Interviewer: An arginine stands on a strand of MT1780, an uncharacterized protein from Mycobacterium tuberculosis, between acidic and hydrophobic neighbours. That protein is the target for a 65-residue minibinder.

Target: MCGDQSDHVLQHWTVDISIDEHEGLTRAKARLRWREKELVGVGLARLNPADRNVPEIGDELSVARALSDLGKRMLKVSTHDIEAVTHQPARLLY

Starting binder: SSYELWDRIQAAISDLSEEELDIVWEAMPSKKALKRLLKETDSPAIKEAARLLIKDIEMYEKAKQ

Computed backbone of the complex, before any changes:
């Protein structure tokens, strides 16, 4: 008879994050590619005068914003993909 | 508040193409550069980002006083 087998599908996805720091400004880009799709989330930050010598704050904030932006873009893709399959309006709340 | 402004900035930045973002990024340090960009661009997306970023600089200048 059948032996036990795992039904898992394991995937690994990678987000490439690049950071550009200039004059107390930080720009982060979070790039994700999967199948034939690519999305880029973008986040910006301006350091307060008190924090100008702590660039990690700008890096962290801009990266957080880039990842949030990427997530929002991915939800839009998912909404469109669902509508393409169901032929009905879809809304993903998040 | 500055948090509300940055939410609006992030939304405007999200509407830019990568080329448009590069243009805005290069102008961001300078209120003069942003005002020039606002005047010269035909891109509604760049115009909106530039307006908000000018406001951000003005708030930043006020906070330094």
């Amino acid at each position: 008879m059948c032996g036990d087998q795992s039904d898992h599908v394991l995937q690994h996805w990678t987000v490439d994050i690049s950071i550009d720091e200039h004059e107390g400004l930080t720009r982060a880009k979070a790039r994700l590619r999967w199948r034939e799709k690519e999305l880029v989330g973008v986040g910006l930050a301006r350091l307060n005068p008190a924090d100008r010598n702590v660039p990690e704050i700008g890096d962290e904030l801009s990266v957080a914003r880039a990842l949030s932006d990427l997530g929002k873009r991915m939800l839009k893709v998912s909404t469109h993909d669902i509508e393409a399959v169901t032929h009905q309006p879809a809304r993903l709340l998040y | 508040s500055s948090y509300e402004l940055w939410d609006r900035i992030q939304a405007a930045i999200s509407d830019l193409s990568e080329e448009e973002l590069d243009i805005v990024w290069e102008a961001m340090p300078s209120k003069k550069a942003l005002k020039r960009l606002l005047k010269e661009t035909d891109s509604p997306a760049i115009k909106e980002a530039a307006r908000l970023l000018i406001k951000d600089i003005e708030m930043y200048e006020k906070a330094k006083q």

How do they meet?

Designer: That arginine, Arg27, lies against the binder's second helix. The first helix covers target Val42 and Leu44, and the fourth reaches target Arg46 and Pro49. All structures and binding outcomes here are computed, not measured. Each round alters the template, the best binder so far.

Interviewer: What does W25S+M28V do?

Designer: It comes out behind in the prediction. Binder Trp25 spreads over target His22, Leu25, Arg27 and Leu44 and hydrogen-bonds to Asp20. Serine gives up most of that cover, binder Val28 loses target Leu44, and the pose shifts. Shrinking both probably leaves this patch underfilled.

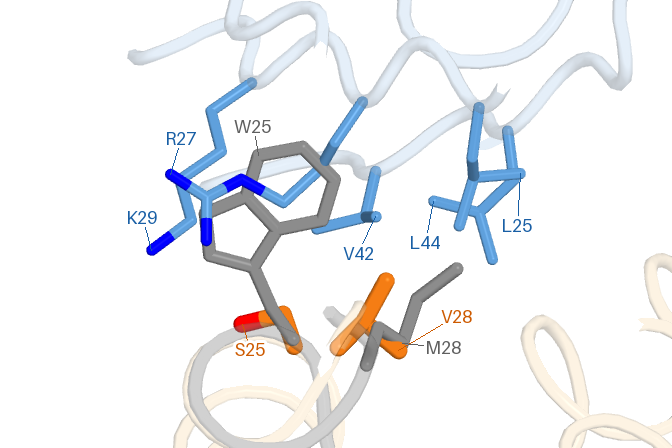
W25S+M28V near target Leu25, Arg27 and Leu44, with the old binder laid onto the new pose, old side chains gray, new ones orange and target residues blue. Here and below, any dashes link polar atoms that lie close in one sampled model; the text follows the consensus of the predictions, so the two can differ.

Interviewer: And E18Q+W25D?

Designer: That pair comes out ahead in the prediction and becomes the template. In a shifted pose, binder Asp25 forms salt bridges with target Arg27 and Lys29. Binder Gln18 gives up glutamate's salt bridges but escapes the like charge of target Glu38, touching Leu39 and bonding to the Val40 backbone. Either substitution could be responsible.

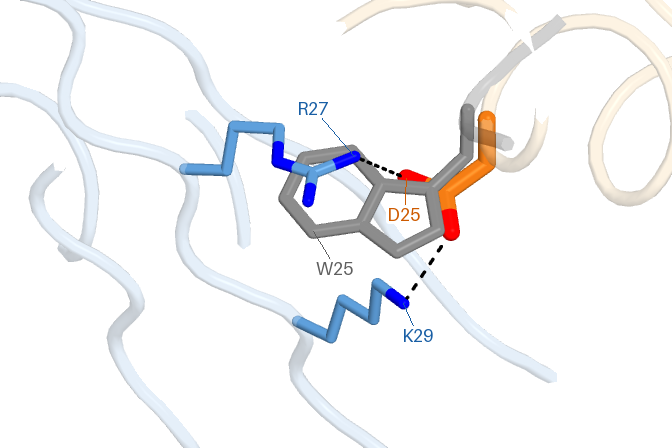
W25D beside target Arg27 and Lys29, with the old binder overlaid on the new pose.

Interviewer: How does L21I+M28F fare?

Designer: Slightly behind. Binder position 21 still touches target Val42, but Phe28 lacks methionine's contact with target Leu44, and the binder Asp25 backbone loses its bond to target Arg27. The rigid ring may fit less easily.

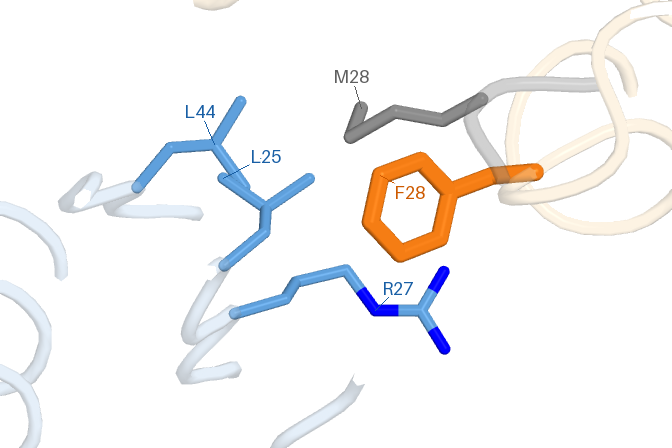
M28F with target Leu25, Arg27 and Leu44.

Interviewer: What about P29Q+D56T?

Designer: It comes out level, so the template stays. In the binder's loop, Gln29 adds hydrogen bonds to target Asp20 and Arg27, while on its fourth helix Thr56 forfeits the salt bridge to target Arg46. Gain and loss may cancel.

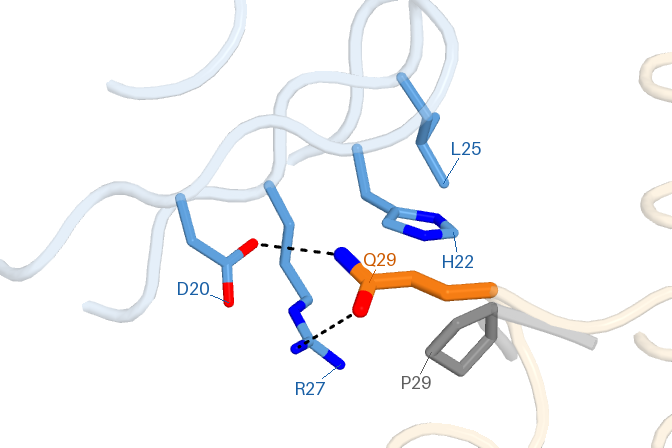
P29Q among target Asp20, His22 and Arg27.

Interviewer: Where does D25S+P29F land?

Designer: Slightly ahead in the prediction, and both substitutions carry forward. Where proline touches only target Arg27, binder Phe29 also lies across Asp20, Glu21, His22 and Leu25, much of the patch the starting tryptophan covers. Binder Ser25 loses the salt bridges but keeps its backbone bond to target Arg27. The broad ring contact plausibly outweighs the lost charge pairing.

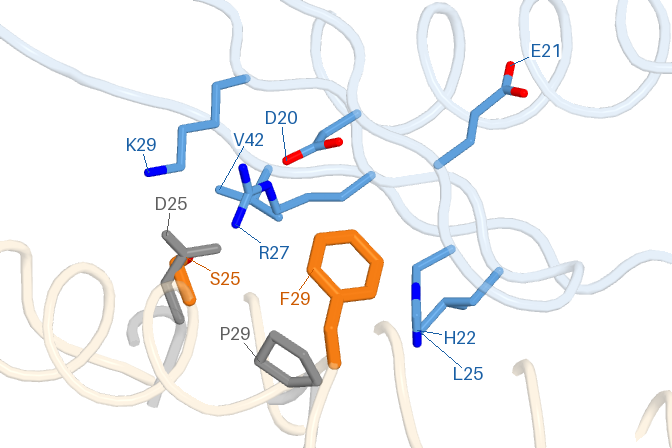
D25S+P29F with target Asp20, His22, Leu25, Arg27 and Lys29.

Interviewer: And S2L+I9Y, on the first helix?

Designer: The prediction puts it behind. Binder Leu2 finds new contacts at target Asp51, Val54 and Ile57, but Tyr9 has no stable partner, and binder Trp6 comes off target Leu25 and Leu44. Contacts at the edge seem to come at the centre's expense.

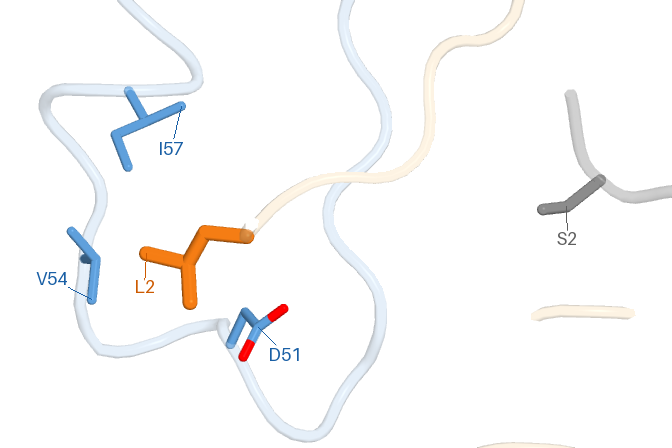
S2L near target Asp51, Val54 and Ile57, with the old binder overlaid on the new pose.

Interviewer: What happens with S25D+Y60W?

Designer: It comes out about even and is set aside. Binder Asp25 regains its salt bridges, though some hydrophobic contact with target Val40 and Leu44 disappears elsewhere. Binder Trp60 repeats tyrosine's contacts with target Glu23, Gly24, Arg46 and Pro49, so the larger ring appears to add little.

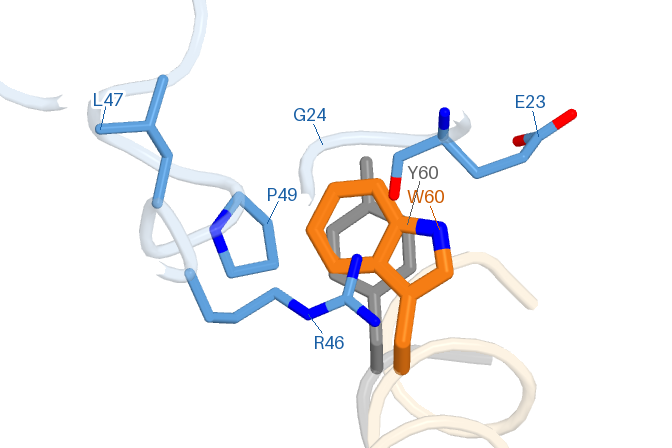
Y60W against target Glu23, Gly24, Arg46 and Pro49.

Interviewer: How about S25P+F29Y?

Designer: That round comes out behind. Binder Pro25 touches target Lys29 but loses the backbone bond to Arg27, and proline tends to distort helices. Binder Tyr29 bonds to target Asp20 while losing Glu21. The two effects cannot be separated.

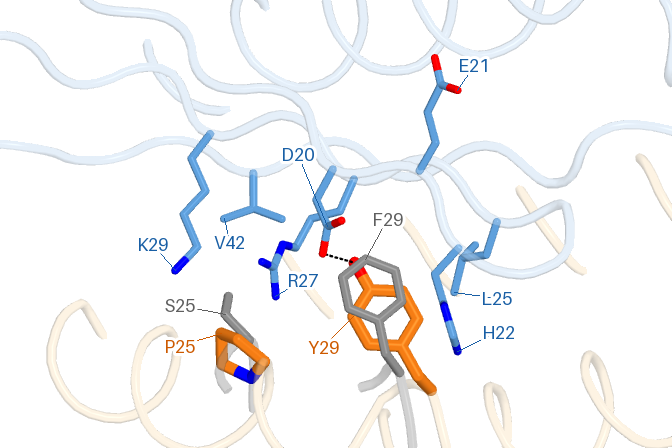
S25P+F29Y with target Asp20, His22, Arg27 and Lys29.

Interviewer: What does the prediction make of W6Y+S14K?

Designer: A tie, leaving the template unchanged. Binder Tyr6 keeps tryptophan's contacts with target Leu25, Leu44 and Arg46 and adds Ala45. Binder Lys14 only grazes the surface and drops serine's hydrogen bond to target Asp69, suggesting that bond is dispensable.

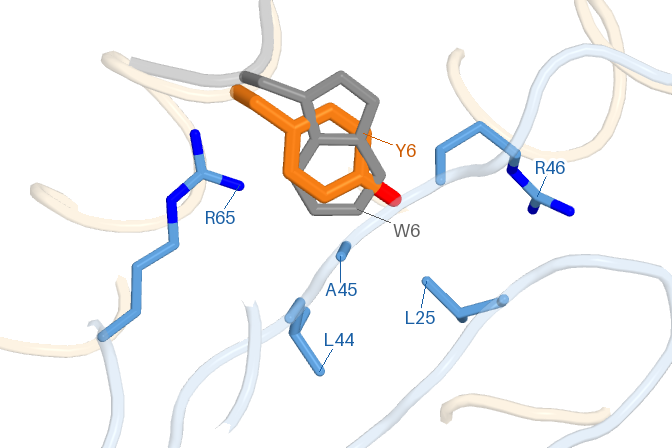
W6Y beside target Leu25, Leu44, Ala45 and Arg46.

Interviewer: And L21E+K64M?

Designer: Behind in the prediction. Binder Glu21 trades contact with target Val40 for a salt bridge to Lys29, placing a charge against hydrophobic Val42. Binder Met64 stays on target Pro49 but cannot pair with Glu23 as lysine does. Either change might be costly.

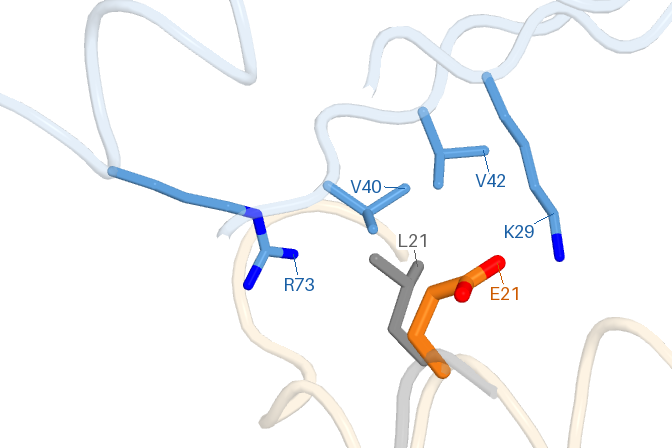
L21E among target Lys29, Val40 and Val42.

Interviewer: Where does I13D+F29Y come out?

Designer: Far behind. Binder Ile13 rests on target Val42 and Leu44, whereas aspartate abandons both and sits near the like charge of Asp69. Binder Gln10 also loses its bonds to that strand's backbone. I suspect mainly the aspartate, but binder Tyr29, which bonds to target Asp20 and here leaves Arg27, appears in an earlier losing pair too.

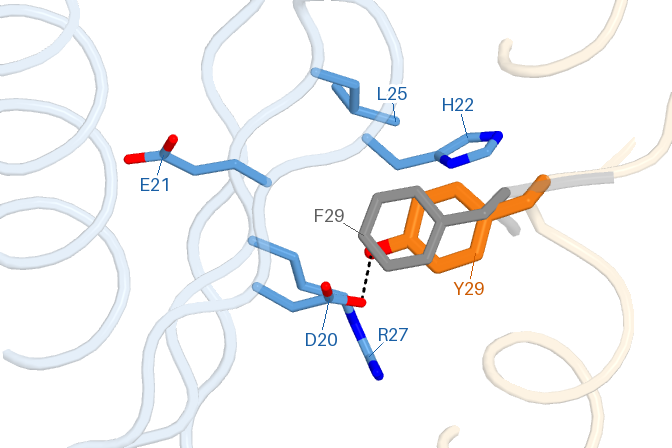
F29Y with target Asp20, His22, Leu25 and Arg27.

Interviewer: What about M28I+K64H?

Designer: Level in the prediction, and not kept. Binder Ile28 touches target Arg27 and Leu44 just as methionine does. Binder His64 lets go of target Glu23 and Pro49, so lysine's salt bridge looks optional. That points toward Glu21 as the likelier trouble in L21E+K64M.

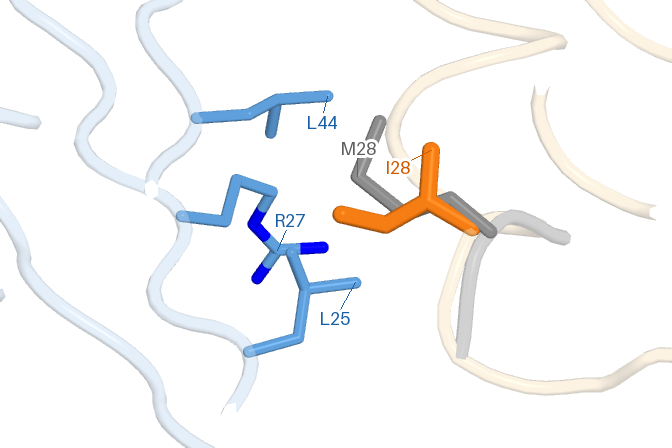
M28I near target Leu25, Arg27 and Leu44.

Interviewer: How does S25E+Y60K compare?

Designer: It comes out behind the template. Binder Glu25 pairs with target Arg27 and Lys29 but loses its backbone bond. Binder Lys60 pairs with target Glu23, yet gives up the ring's packing and brings positive charge near Arg46. The new salt bridges apparently do not repay those losses.

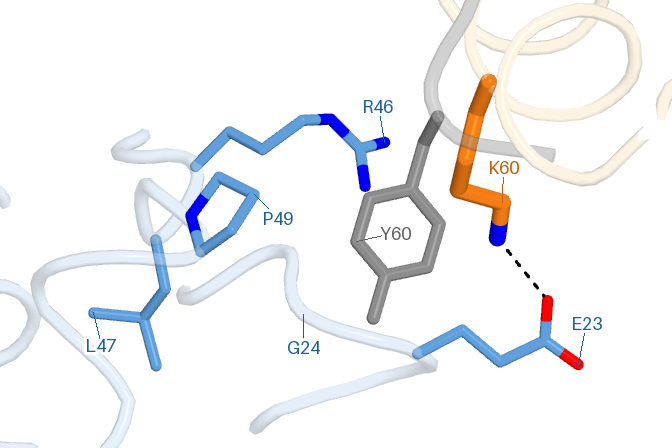
Y60K with target Glu23, Arg46 and Pro49.

Interviewer: And W6M+L21G?

Designer: This comes out slightly ahead in the prediction and becomes the template. Binder Met6 holds target Leu44 and Arg46 but not Leu25, while binder Gly21 gives up leucine's contacts with target Val40 and Val42. The contacts do not explain the gain.

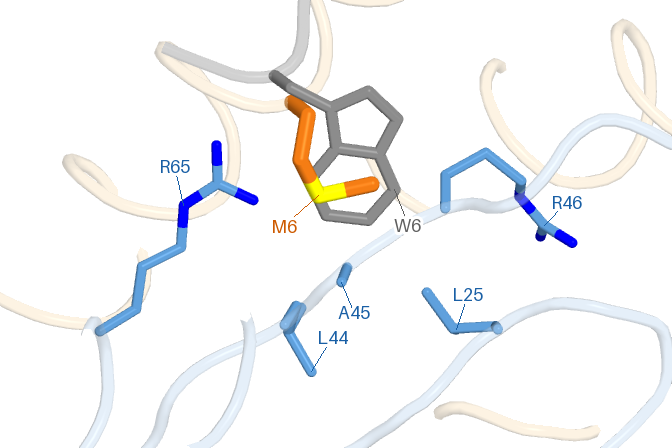
W6M beside target Leu25, Leu44 and Arg46.

Interviewer: What follows from Q10W+Q18I?

Designer: The prediction places it far behind. Binder Gln10 hydrogen-bonds to the target backbone at Val42 and Leu44, and tryptophan keeps only the Val42 bond, despite added contact with Ser68. Binder Ile18 cannot make glutamine's bond to the target Val40 backbone. An amide can both donate and accept hydrogen bonds, which probably suits this exposed strand.

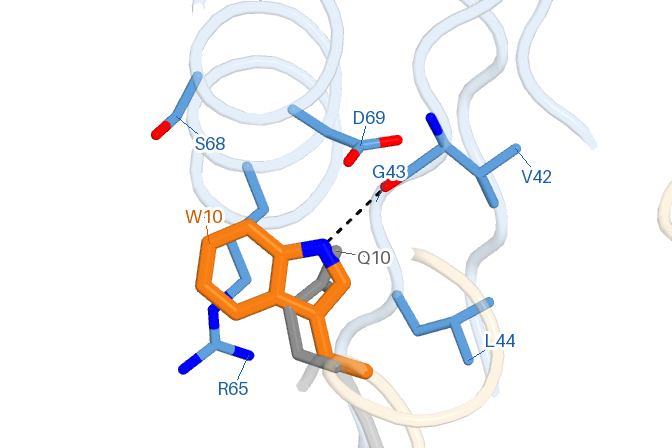
Q10W with target Val42, Leu44, Arg65 and Ser68.

Interviewer: How about M28I+K64R?

Designer: Neither ahead nor behind, so the template holds. Binder Ile28 keeps target Leu44 while losing Arg27, and binder Arg64 reproduces lysine's contacts with target Glu23 and Pro49. Both preserve the old side chain's character.

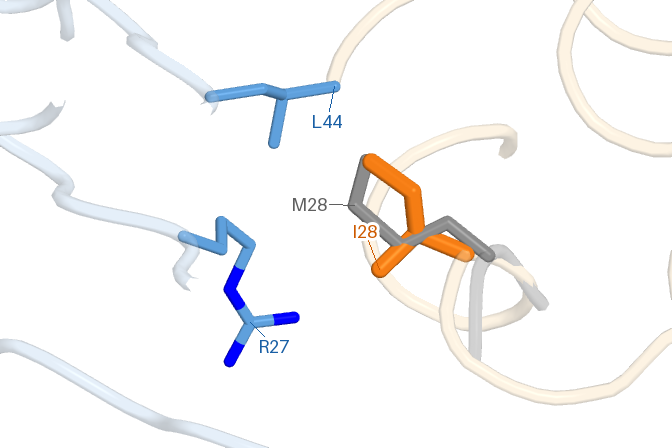
M28I against target Arg27 and Leu44.

Interviewer: And Q18E+M28V?

Designer: It comes out level, with neither adopted. Binder Glu18 retains the bond to the target Val40 backbone and adds a salt bridge to Arg73. Binder Val28 reaches target Leu25, Arg27 and Leu44, so valine seems acceptable in this setting.

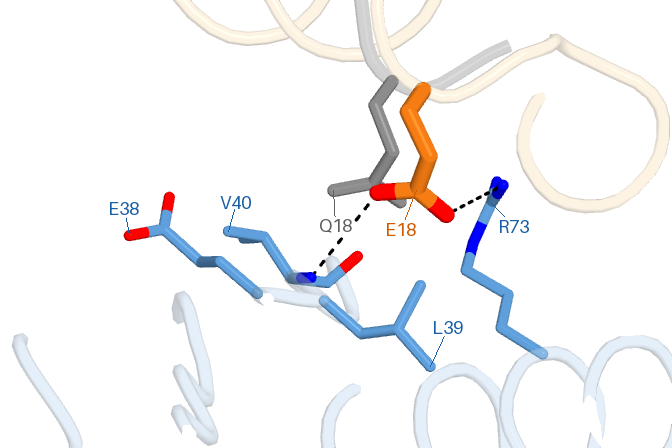
Q18E near target Glu38, Leu39, Val40 and Arg73.

Interviewer: What does Q18E+D56N give?

Designer: A design that comes out behind in the prediction. This time binder Glu18 loses target Leu39 and Val40, and binder Asn56 reduces the salt bridge with target Arg46 to a hydrogen bond. Glu18 and the loss of that bridge each appear in a level round, so the cost may depend on their context.

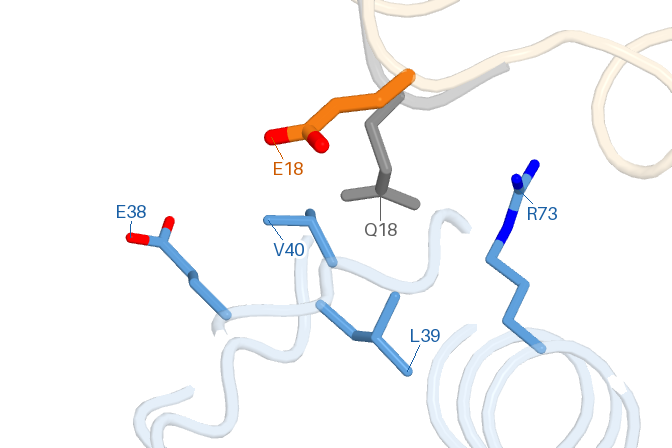
Q18E with target Glu38, Leu39, Val40 and Arg73.

Interviewer: Which design is best overall?

Designer: The template carrying W6M+E18Q+L21G+W25S+P29F. It comes out far ahead of the start in the prediction, with a confidently modelled interface.

Its sequence: SSYELMDRIQAAISDLSQEEGDIVSEAMFSKKALKRLLKETDSPAIKEAARLLIKDIEMYEKAKQ

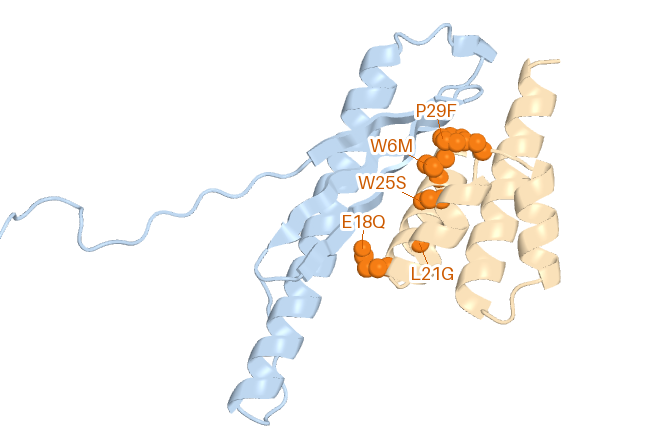
The whole final complex, with the target pale blue, the binder pale orange and side chains that differ from the start as orange spheres.

Interviewer: So what does this target want from a binder?

Designer: Because substitutions come in pairs, single-position preferences are inferences. The predictions favor glutamines at binder positions 10 and 18, bonding to the target backbone from Val40 to Leu44, with hydrophobic Ile13 between them. They favor binder Phe29 over the target's His22 and Arg27 patch, serine or aspartate at binder 25, and an aliphatic side chain or methionine at 28 against target Leu44. On the fourth helix, they favor an aromatic ring at 60 beside target Arg46 and Pro49, with binder Asp56 nearby. Binder positions 6, 14 and 64 look more forgiving.

They weigh against acids at binder 13 or 21, proline at 25, lysine at 60, and hydrophobic replacements for both glutamines. Extra salt bridges seem a poor trade when they cost ring packing or backbone hydrogen bonds.